Reading a nanobody interface on the NrdR ATP-cone domain

The target is the ATP-cone domain of the transcriptional repressor NrdR from Lachnoclostridium phytofermentans.

Target sequence: LVVIKKDNNREPYDRSKIEAGVFRSCHKRPISVDQINALVDEVENTIFNLEEKEVPSNKIGEIVMDKLKSLDAVAYVRFASVYREFKDVNT

Starting nanobody, numbered sequentially along the chain: EVQLVESGGGLVQAGGSLRLSCVASGINIKNLLLAWYRQPPGNERDWVATIKLEIIVIADSVKGRFTVSRDNAKNTLYLQMNSLEPEDTATYYCWDDEHDIWGQGTLVTVSS

Modelled complex:
Amino acid sequence: LVVIKKDNNREPYDRSKIEAGVFRSCHKRPISVDQINALVDEVENTIFNLEEKEVPSNKIGEIVMDKLKSLDAVAYVRFASVYREFKDVNT
Amino acid sequence: EVQLVESGGGLVQAGGSLRLSCVASGINIKNLLLAWYRQPPGNERDWVATIKLEIIVIADSVKGRFTVSRDNAKNTLYLQMNSLEPEDTATYYCWDDEHDIWGQGTLVTVSS
Repeated sequence: LVVIKKDNNREPYDRSKIEAGVFRSCHKRPISVDQINALVDEVENTIFNLEEKEVPSNKIGEIVMDKLKSLDAVAYVRFASVYREFKDVNT
Repeated sequence: EVQLVESGGGLVQAGGSLRLSCVASGINIKNLLLAWYRQPPGNERDWVATIKLEIIVIADSVKGRFTVSRDNAKNTLYLQMNSLEPEDTATYYCWDDEHDIWGQGTLVTVSS
């Protein structure tokens, strides 16, 4: 599975990048490690169920934000604010 | 010293409106993640709304009745509460994520 970035550069899918972003967004929130792992599993399953060889990075961000919004509103806003900065970068 | 001070609470009839203010000092709120929480009498603190930059999320229980905004020039966070109901009775707190600081709270009592 390959991730297509905004600048059309490609990189391999890396679960650990999703984990790191979600972990950071959940810092000091009442969210257990088990909840984080379950969320990342759901994100990964959603990505692979697209059954596509290449996935845009912004699609992955949208999937993460959708799952976070149902989990914790503060974690969602933390993540979405970082995601918005990436969307504003011209690369 | 970083401080958050809420004001604007009071007694209001059901169906009425109030606007709460949270004035910050010692920090600039412009890029902060800020939130409103409320604690009904005898209950736990519940999340109400969160704002950072142009990103706003409001609890389903108050969606359509409450709005959140900020005035960066006044360093103030607002909660506009419309169509108030007795179950909205609570002490309302503002909270700053980065510094993990709460205000003292402002009491809102909604009578039937």

Structures and effects alike are computed by a structure prediction model from how it judges the interface, and no experiment has confirmed any of them.

What happens to the starting design, the first baseline, with L33->M + I55->P, one edit in the first binding loop (CDR1) and one in the second (CDR2)?

Result: The pair brings a large predicted loss, and the baseline stays as it is. In the baseline, binder L33 lies against target V74, V77 and R78, while binder I55 lies against target V77, A80 and S81. With both edits, the model no longer places either side chain reliably. Proline is smaller and more rigid than isoleucine, which may contribute, but the edits are not separated.

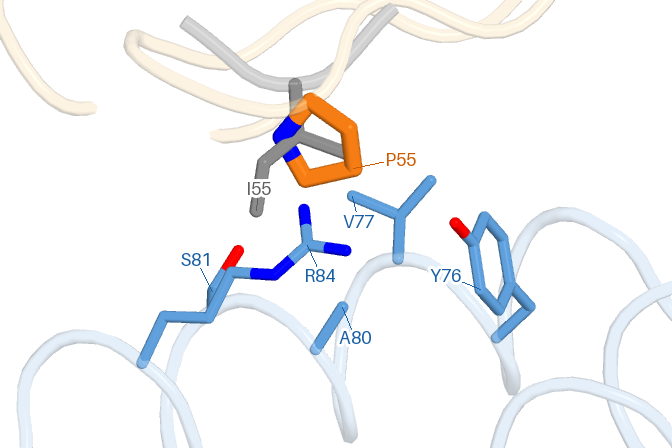
Close-up of I55->P, with the old side chain in gray, the new one in orange and target residues Y76, V77, A80, S81 and R84 in blue. Here and below, any dashes link polar atoms that lie close in one sampled model; some don't hold up in repeat predictions, and the text doesn't count them.

What does D97->F do, in the third binding loop (CDR3)?

Result: Predicted affinity falls, and the baseline is kept. Binder D97 forms a salt bridge with target R78. F97 instead packs against target K28, R29, V74 and R78, so it touches more of the surface but carries no charge. Elsewhere, binder K52 loses its hydrogen bond to target S81, and binder K63 comes near the like-charged target K69. The likely reason is that ring contact does not repay the lost charge pairing.

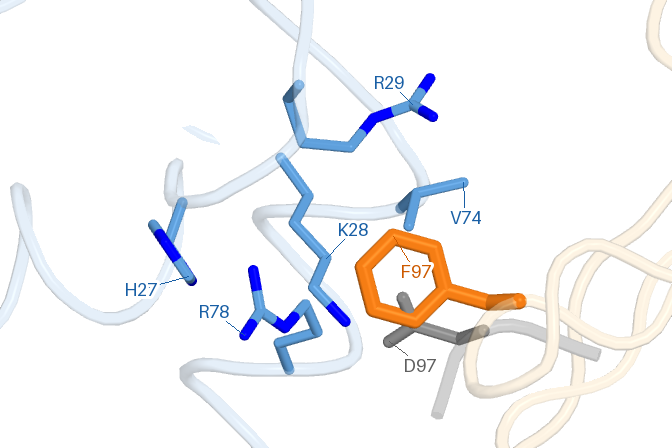
Close-up of D97->F beside target residues H27, K28, R29, V74 and R78.

What does T50->P do, at the start of CDR2?

Result: The predicted effect is positive, and P50 is carried forward in a new baseline. Binder T50 packs against target V77; P50 keeps that contact and adds target A73. Both target residues are small and nonpolar, so a compact side chain without a hydroxyl probably suits them better.

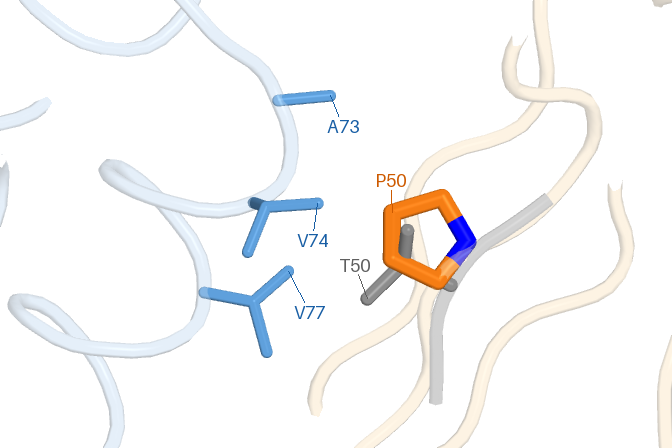
Close-up of T50->P beside target residues A73, V74 and V77.

How does the baseline respond to I55->W + D97->E, which enlarges a CDR2 side chain and lengthens an acidic one in CDR3?

Result: This design shows a predicted loss, so neither edit is kept. Binder I55 touches target V77, A80, S81 and R84; W55 keeps all of these except V77. Binder E97 still forms the salt bridge with target R78 and also packs against it. Since the charge pairing survives, the bulk of tryptophan is a possible cause, but the two edits are not tested apart.

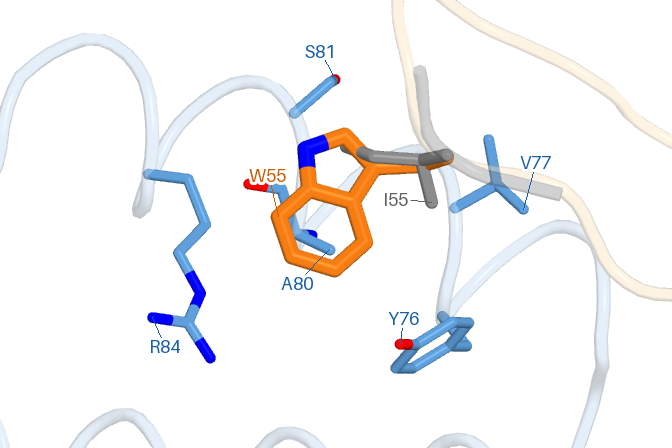
Close-up of I55->W beside target residues Y76, V77, A80, S81 and R84.

What if the proline in CDR2 becomes a large aromatic residue, P50->Y?

Result: The predicted effect is negative, and P50 stays. Binder P50 rests on target A73 and V77, whereas Y50 rests on A73 and V74. Neighbors change too: binder L33 loses target V74 and R78, and binder V57 loses target A73. Tyrosine is probably too bulky here to leave the surrounding contacts intact.

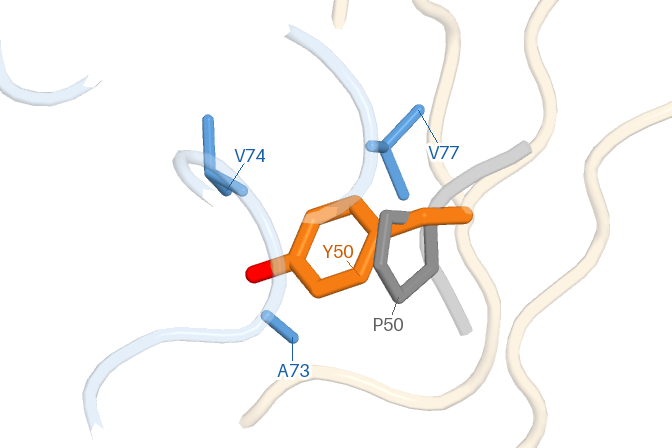
Close-up of P50->Y beside target residues A73, V74 and V77.

What does L33->F + I55->E do, with a larger ring in CDR1 and an acid in CDR2?

Result: Predicted affinity falls steeply, and the baseline is unchanged. Binder L33 had covered target V74, V77 and R78, and binder I55 had covered V77, A80, S81 and R84. Neither replacement is placed with confidence. An acid is poorly suited to nonpolar neighbors such as V77 and A80, which may be part of the reason, though the blame cannot be divided.

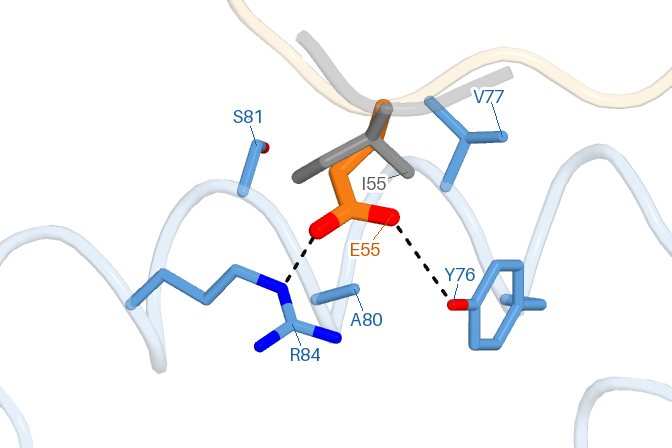
Close-up of I55->E beside target residues Y76, V77, A80, S81 and R84.

What does L33->H do in CDR1, taken alone?

Result: Predicted affinity is essentially level, and the baseline keeps L33. Binder H33 still packs against target V74 and V77 but gives up R78, while binder Y37 gains a hydrogen bond to target R29. Histidine is large enough to go on covering the valines, which may be why little changes.

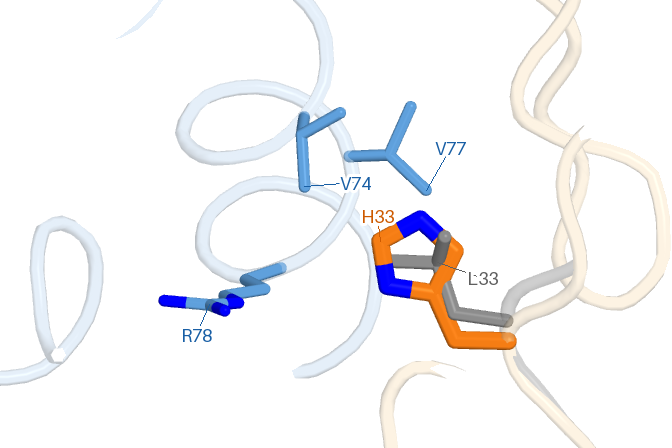
Close-up of L33->H beside target residues V74, V77 and R78.

What does P50->S do, swapping the CDR2 proline for a small polar residue?

Result: A large predicted loss follows, and P50 remains. The baseline proline lies against target A73 and V77; the model finds no dependable position for S50. A small hydroxyl-bearing side chain probably offers these nonpolar residues too little.

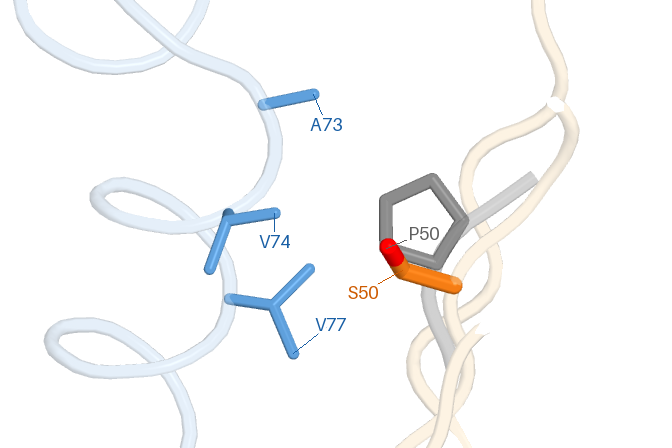
Close-up of P50->S beside target residues A73, V74 and V77.

What does L33->S do, making the same kind of change in CDR1?

Result: The design loses predicted affinity, and L33 stays in the baseline. Leucine packs against target V74, V77 and R78, but S33 has only marginal contact with R78. Binder P50 picks up target V74, which does not make up the difference. Serine is probably too short and too polar to cover the valines.

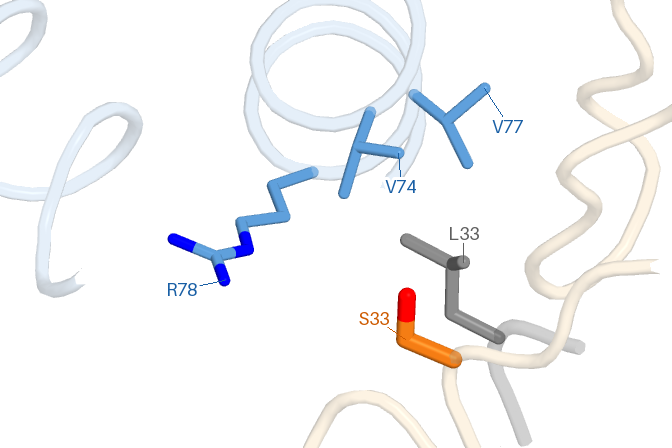
Close-up of L33->S beside target residues V74, V77 and R78.

What does I51->T + L53->F do, with both edits in CDR2?

Result: There is a predicted gain, and both edits enter the new baseline. Position 51 has only marginal contact with target V77 before and after. Binder L53 merely grazes target E85, while F53 packs against target S81 and R84. Binder P50 also gains target V74, and binder I55 loses R84. The broader reach of phenylalanine is a plausible contributor, but the edits are tested only together.

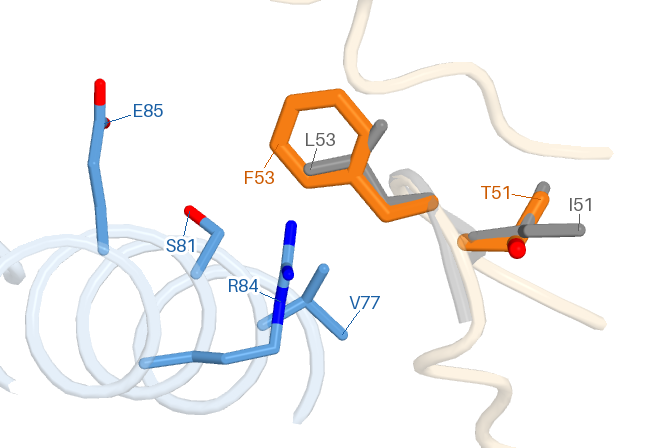
Close-up of L53->F and I51->T beside target residues V77, S81, R84 and E85.

What does E54->D do, shortening an acidic side chain in CDR2?

Result: The design comes out about even with the baseline, which keeps E54. Binder E54 packs against target R84 and forms a salt bridge with it; D54 retains the salt bridge without the packing. Binder I55 gains contact with the same arginine. The preserved charge pairing probably explains the small effect.

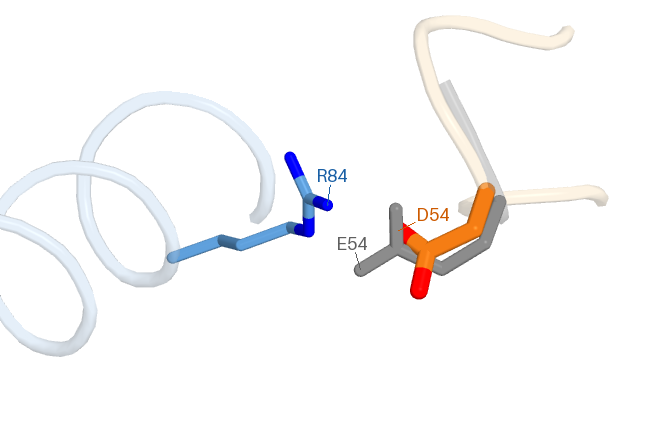
Close-up of E54->D beside target residue R84.

What does K52->R + V57->L do, with one basic and one nonpolar swap in CDR2?

Result: Predicted affinity rises, and both edits are carried forward. Binder K52 packs against target S81; R52 does the same and adds a hydrogen bond to it. Binder V57 touches target A73 and Y76, and the longer L57 also reaches K69. Binder I55 gains target R84, while P50 loses V74 and F53 loses S81. Added reach at both positions may help, but the share owed to each is unknown.

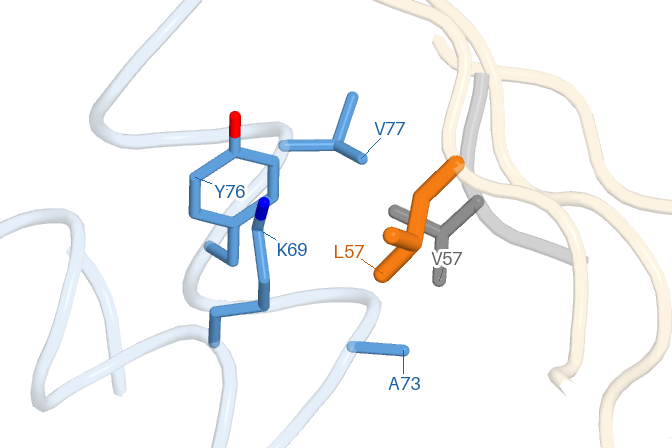
Close-up of V57->L beside target residues K69, A73, Y76 and V77.

What does L33->A + W95->N do, trimming side chains in CDR1 and CDR3?

Result: The pair produces a large predicted loss, and the baseline is retained. Binder L33 packs against target V74, V77 and R78, and binder W95 packs against V74. Neither A33 nor N95 settles into a reliable position. Both edits remove nonpolar bulk facing V74, a likely reason, although their separate effects are unresolved.

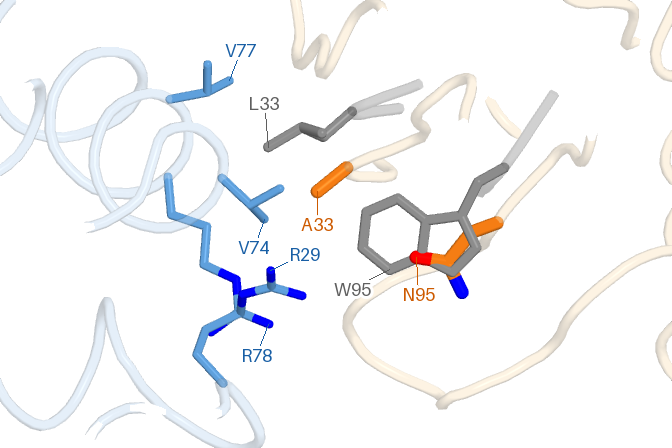
Close-up of L33->A and W95->N beside target residues R29, V74, V77 and R78.

What does E54->G + D97->Y do, removing an acid from CDR2 and another from CDR3?

Result: The predicted effect is close to zero, and neither edit is adopted. Binder E54 has only marginal contact with target R84 in this baseline, and G54 has no lasting contact. Binder D97 gives up its salt bridge with target R78, but the Y97 side chain hydrogen-bonds to R78 and to the backbone of H27, its backbone hydrogen-bonds to K28, and it packs against K28, V74 and R78. Those new contacts may offset the lost charge pairing.

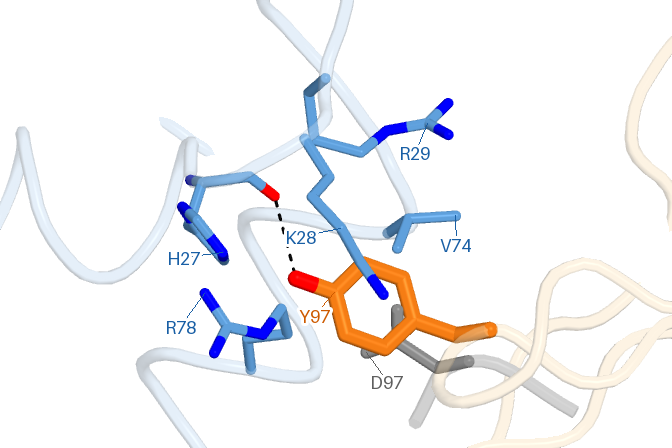
Close-up of D97->Y beside target residues H27, K28, R29, V74 and R78.

What does P50->T do, restoring the original CDR2 residue within the current baseline?

Result: There is a large predicted loss, and P50 stays. Binder T50 still packs against target V77 but no longer against A73. Binder K30 gains a salt bridge with target D88 and F53 regains S81, yet I55 loses R84. The poorer match of a polar side chain to A73 is a likely factor, though such a small contact change does not fully explain so large a drop.

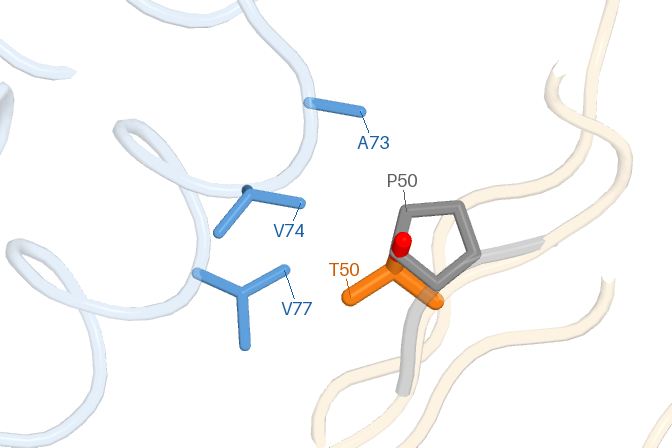
Close-up of P50->T beside target residues A73, V74 and V77.

What does K30->E do, reversing a charge in CDR1?

Result: Predicted affinity hardly moves, and the baseline keeps K30. Neither binder K30 nor E30 holds a steady contact with the target, so the charge probably has little to act on.

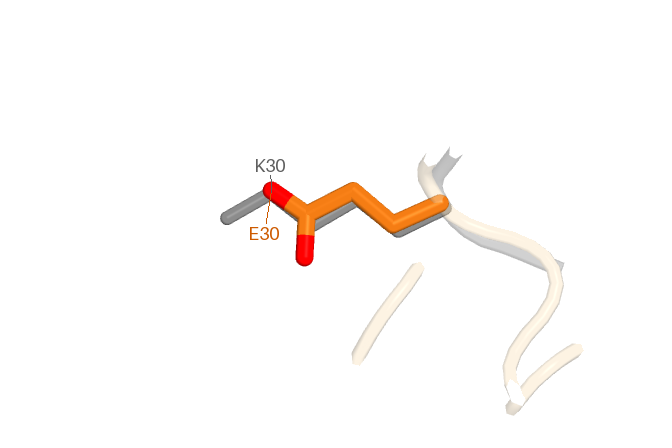
Close-up of K30->E, with no target residue close enough to be drawn.

What does R52->Y + I55->R do, altering two contact positions in CDR2?

Result: Predicted affinity drops sharply, and the baseline stands. Binder R52 packs against and hydrogen-bonds to target S81, while binder I55 packs against V77, A80, S81 and R84. The model places neither Y52 nor R55 dependably. A positive charge at position 55 would lie near target R84, a possible source of repulsion, but the edits are not separated.

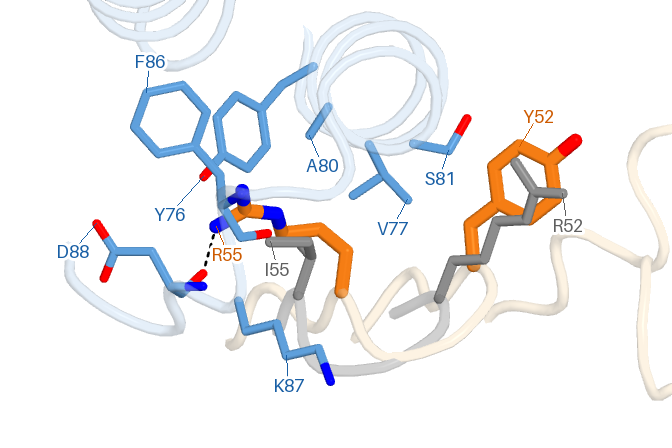
Close-up of I55->R and R52->Y beside target residues Y76, V77, A80, S81, F86, K87 and D88.

Which design stands as the overall best? It is the start with T50->P + I51->T + L53->F + K52->R + V57->L, a large predicted gain over the starting design, with moderate confidence in its modelled interface.

Final nanobody sequence: EVQLVESGGGLVQAGGSLRLSCVASGINIKNLLLAWYRQPPGNERDWVAPTRFEIILIADSVKGRFTVSRDNAKNTLYLQMNSLEPEDTATYYCWDDEHDIWGQGTLVTVSS

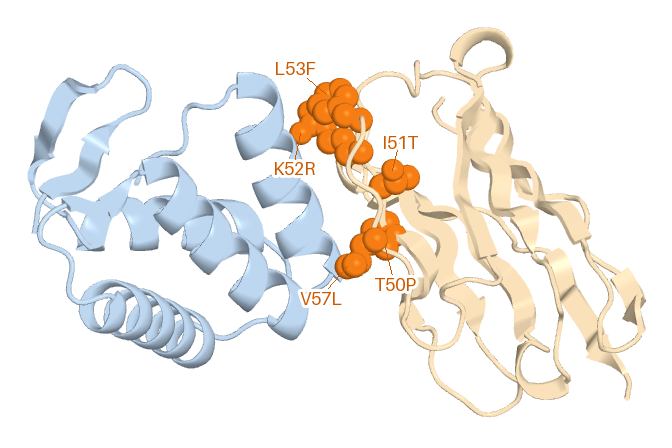
The whole final complex, with the target in pale blue, the binder in pale orange and the side chains that differ from the start as orange spheres.

What does this target want from a binder? The predictions favor nonpolar side chains over the helix surface around A73, V74 and V77. Position 50 has the clearest preference: compact, nonpolar proline is favored over threonine, serine and tyrosine, each tested alone. Position 33 needs enough size to cover V74 and V77; leucine does this and histidine comes out level, while serine loses.

Isoleucine is the favored choice at position 55, and proline, tryptophan, glutamate and arginine are best avoided, though each was tested beside another edit. Tryptophan at 95 also appears worth keeping, on similarly shared evidence. Arginine at 52, leucine at 57 and phenylalanine at 53 belong to favored combinations, so their individual value remains open.

Near R78, position 97 calls for a side chain that can pair with or hydrogen-bond to arginine. Aspartate does so, tyrosine may substitute, and phenylalanine is disfavored. Position 54 tolerates a shorter acid facing R84, and position 30 seems free to vary. Above all, the predictions advise against placing small polar groups where the binder must cover the alanine and valines.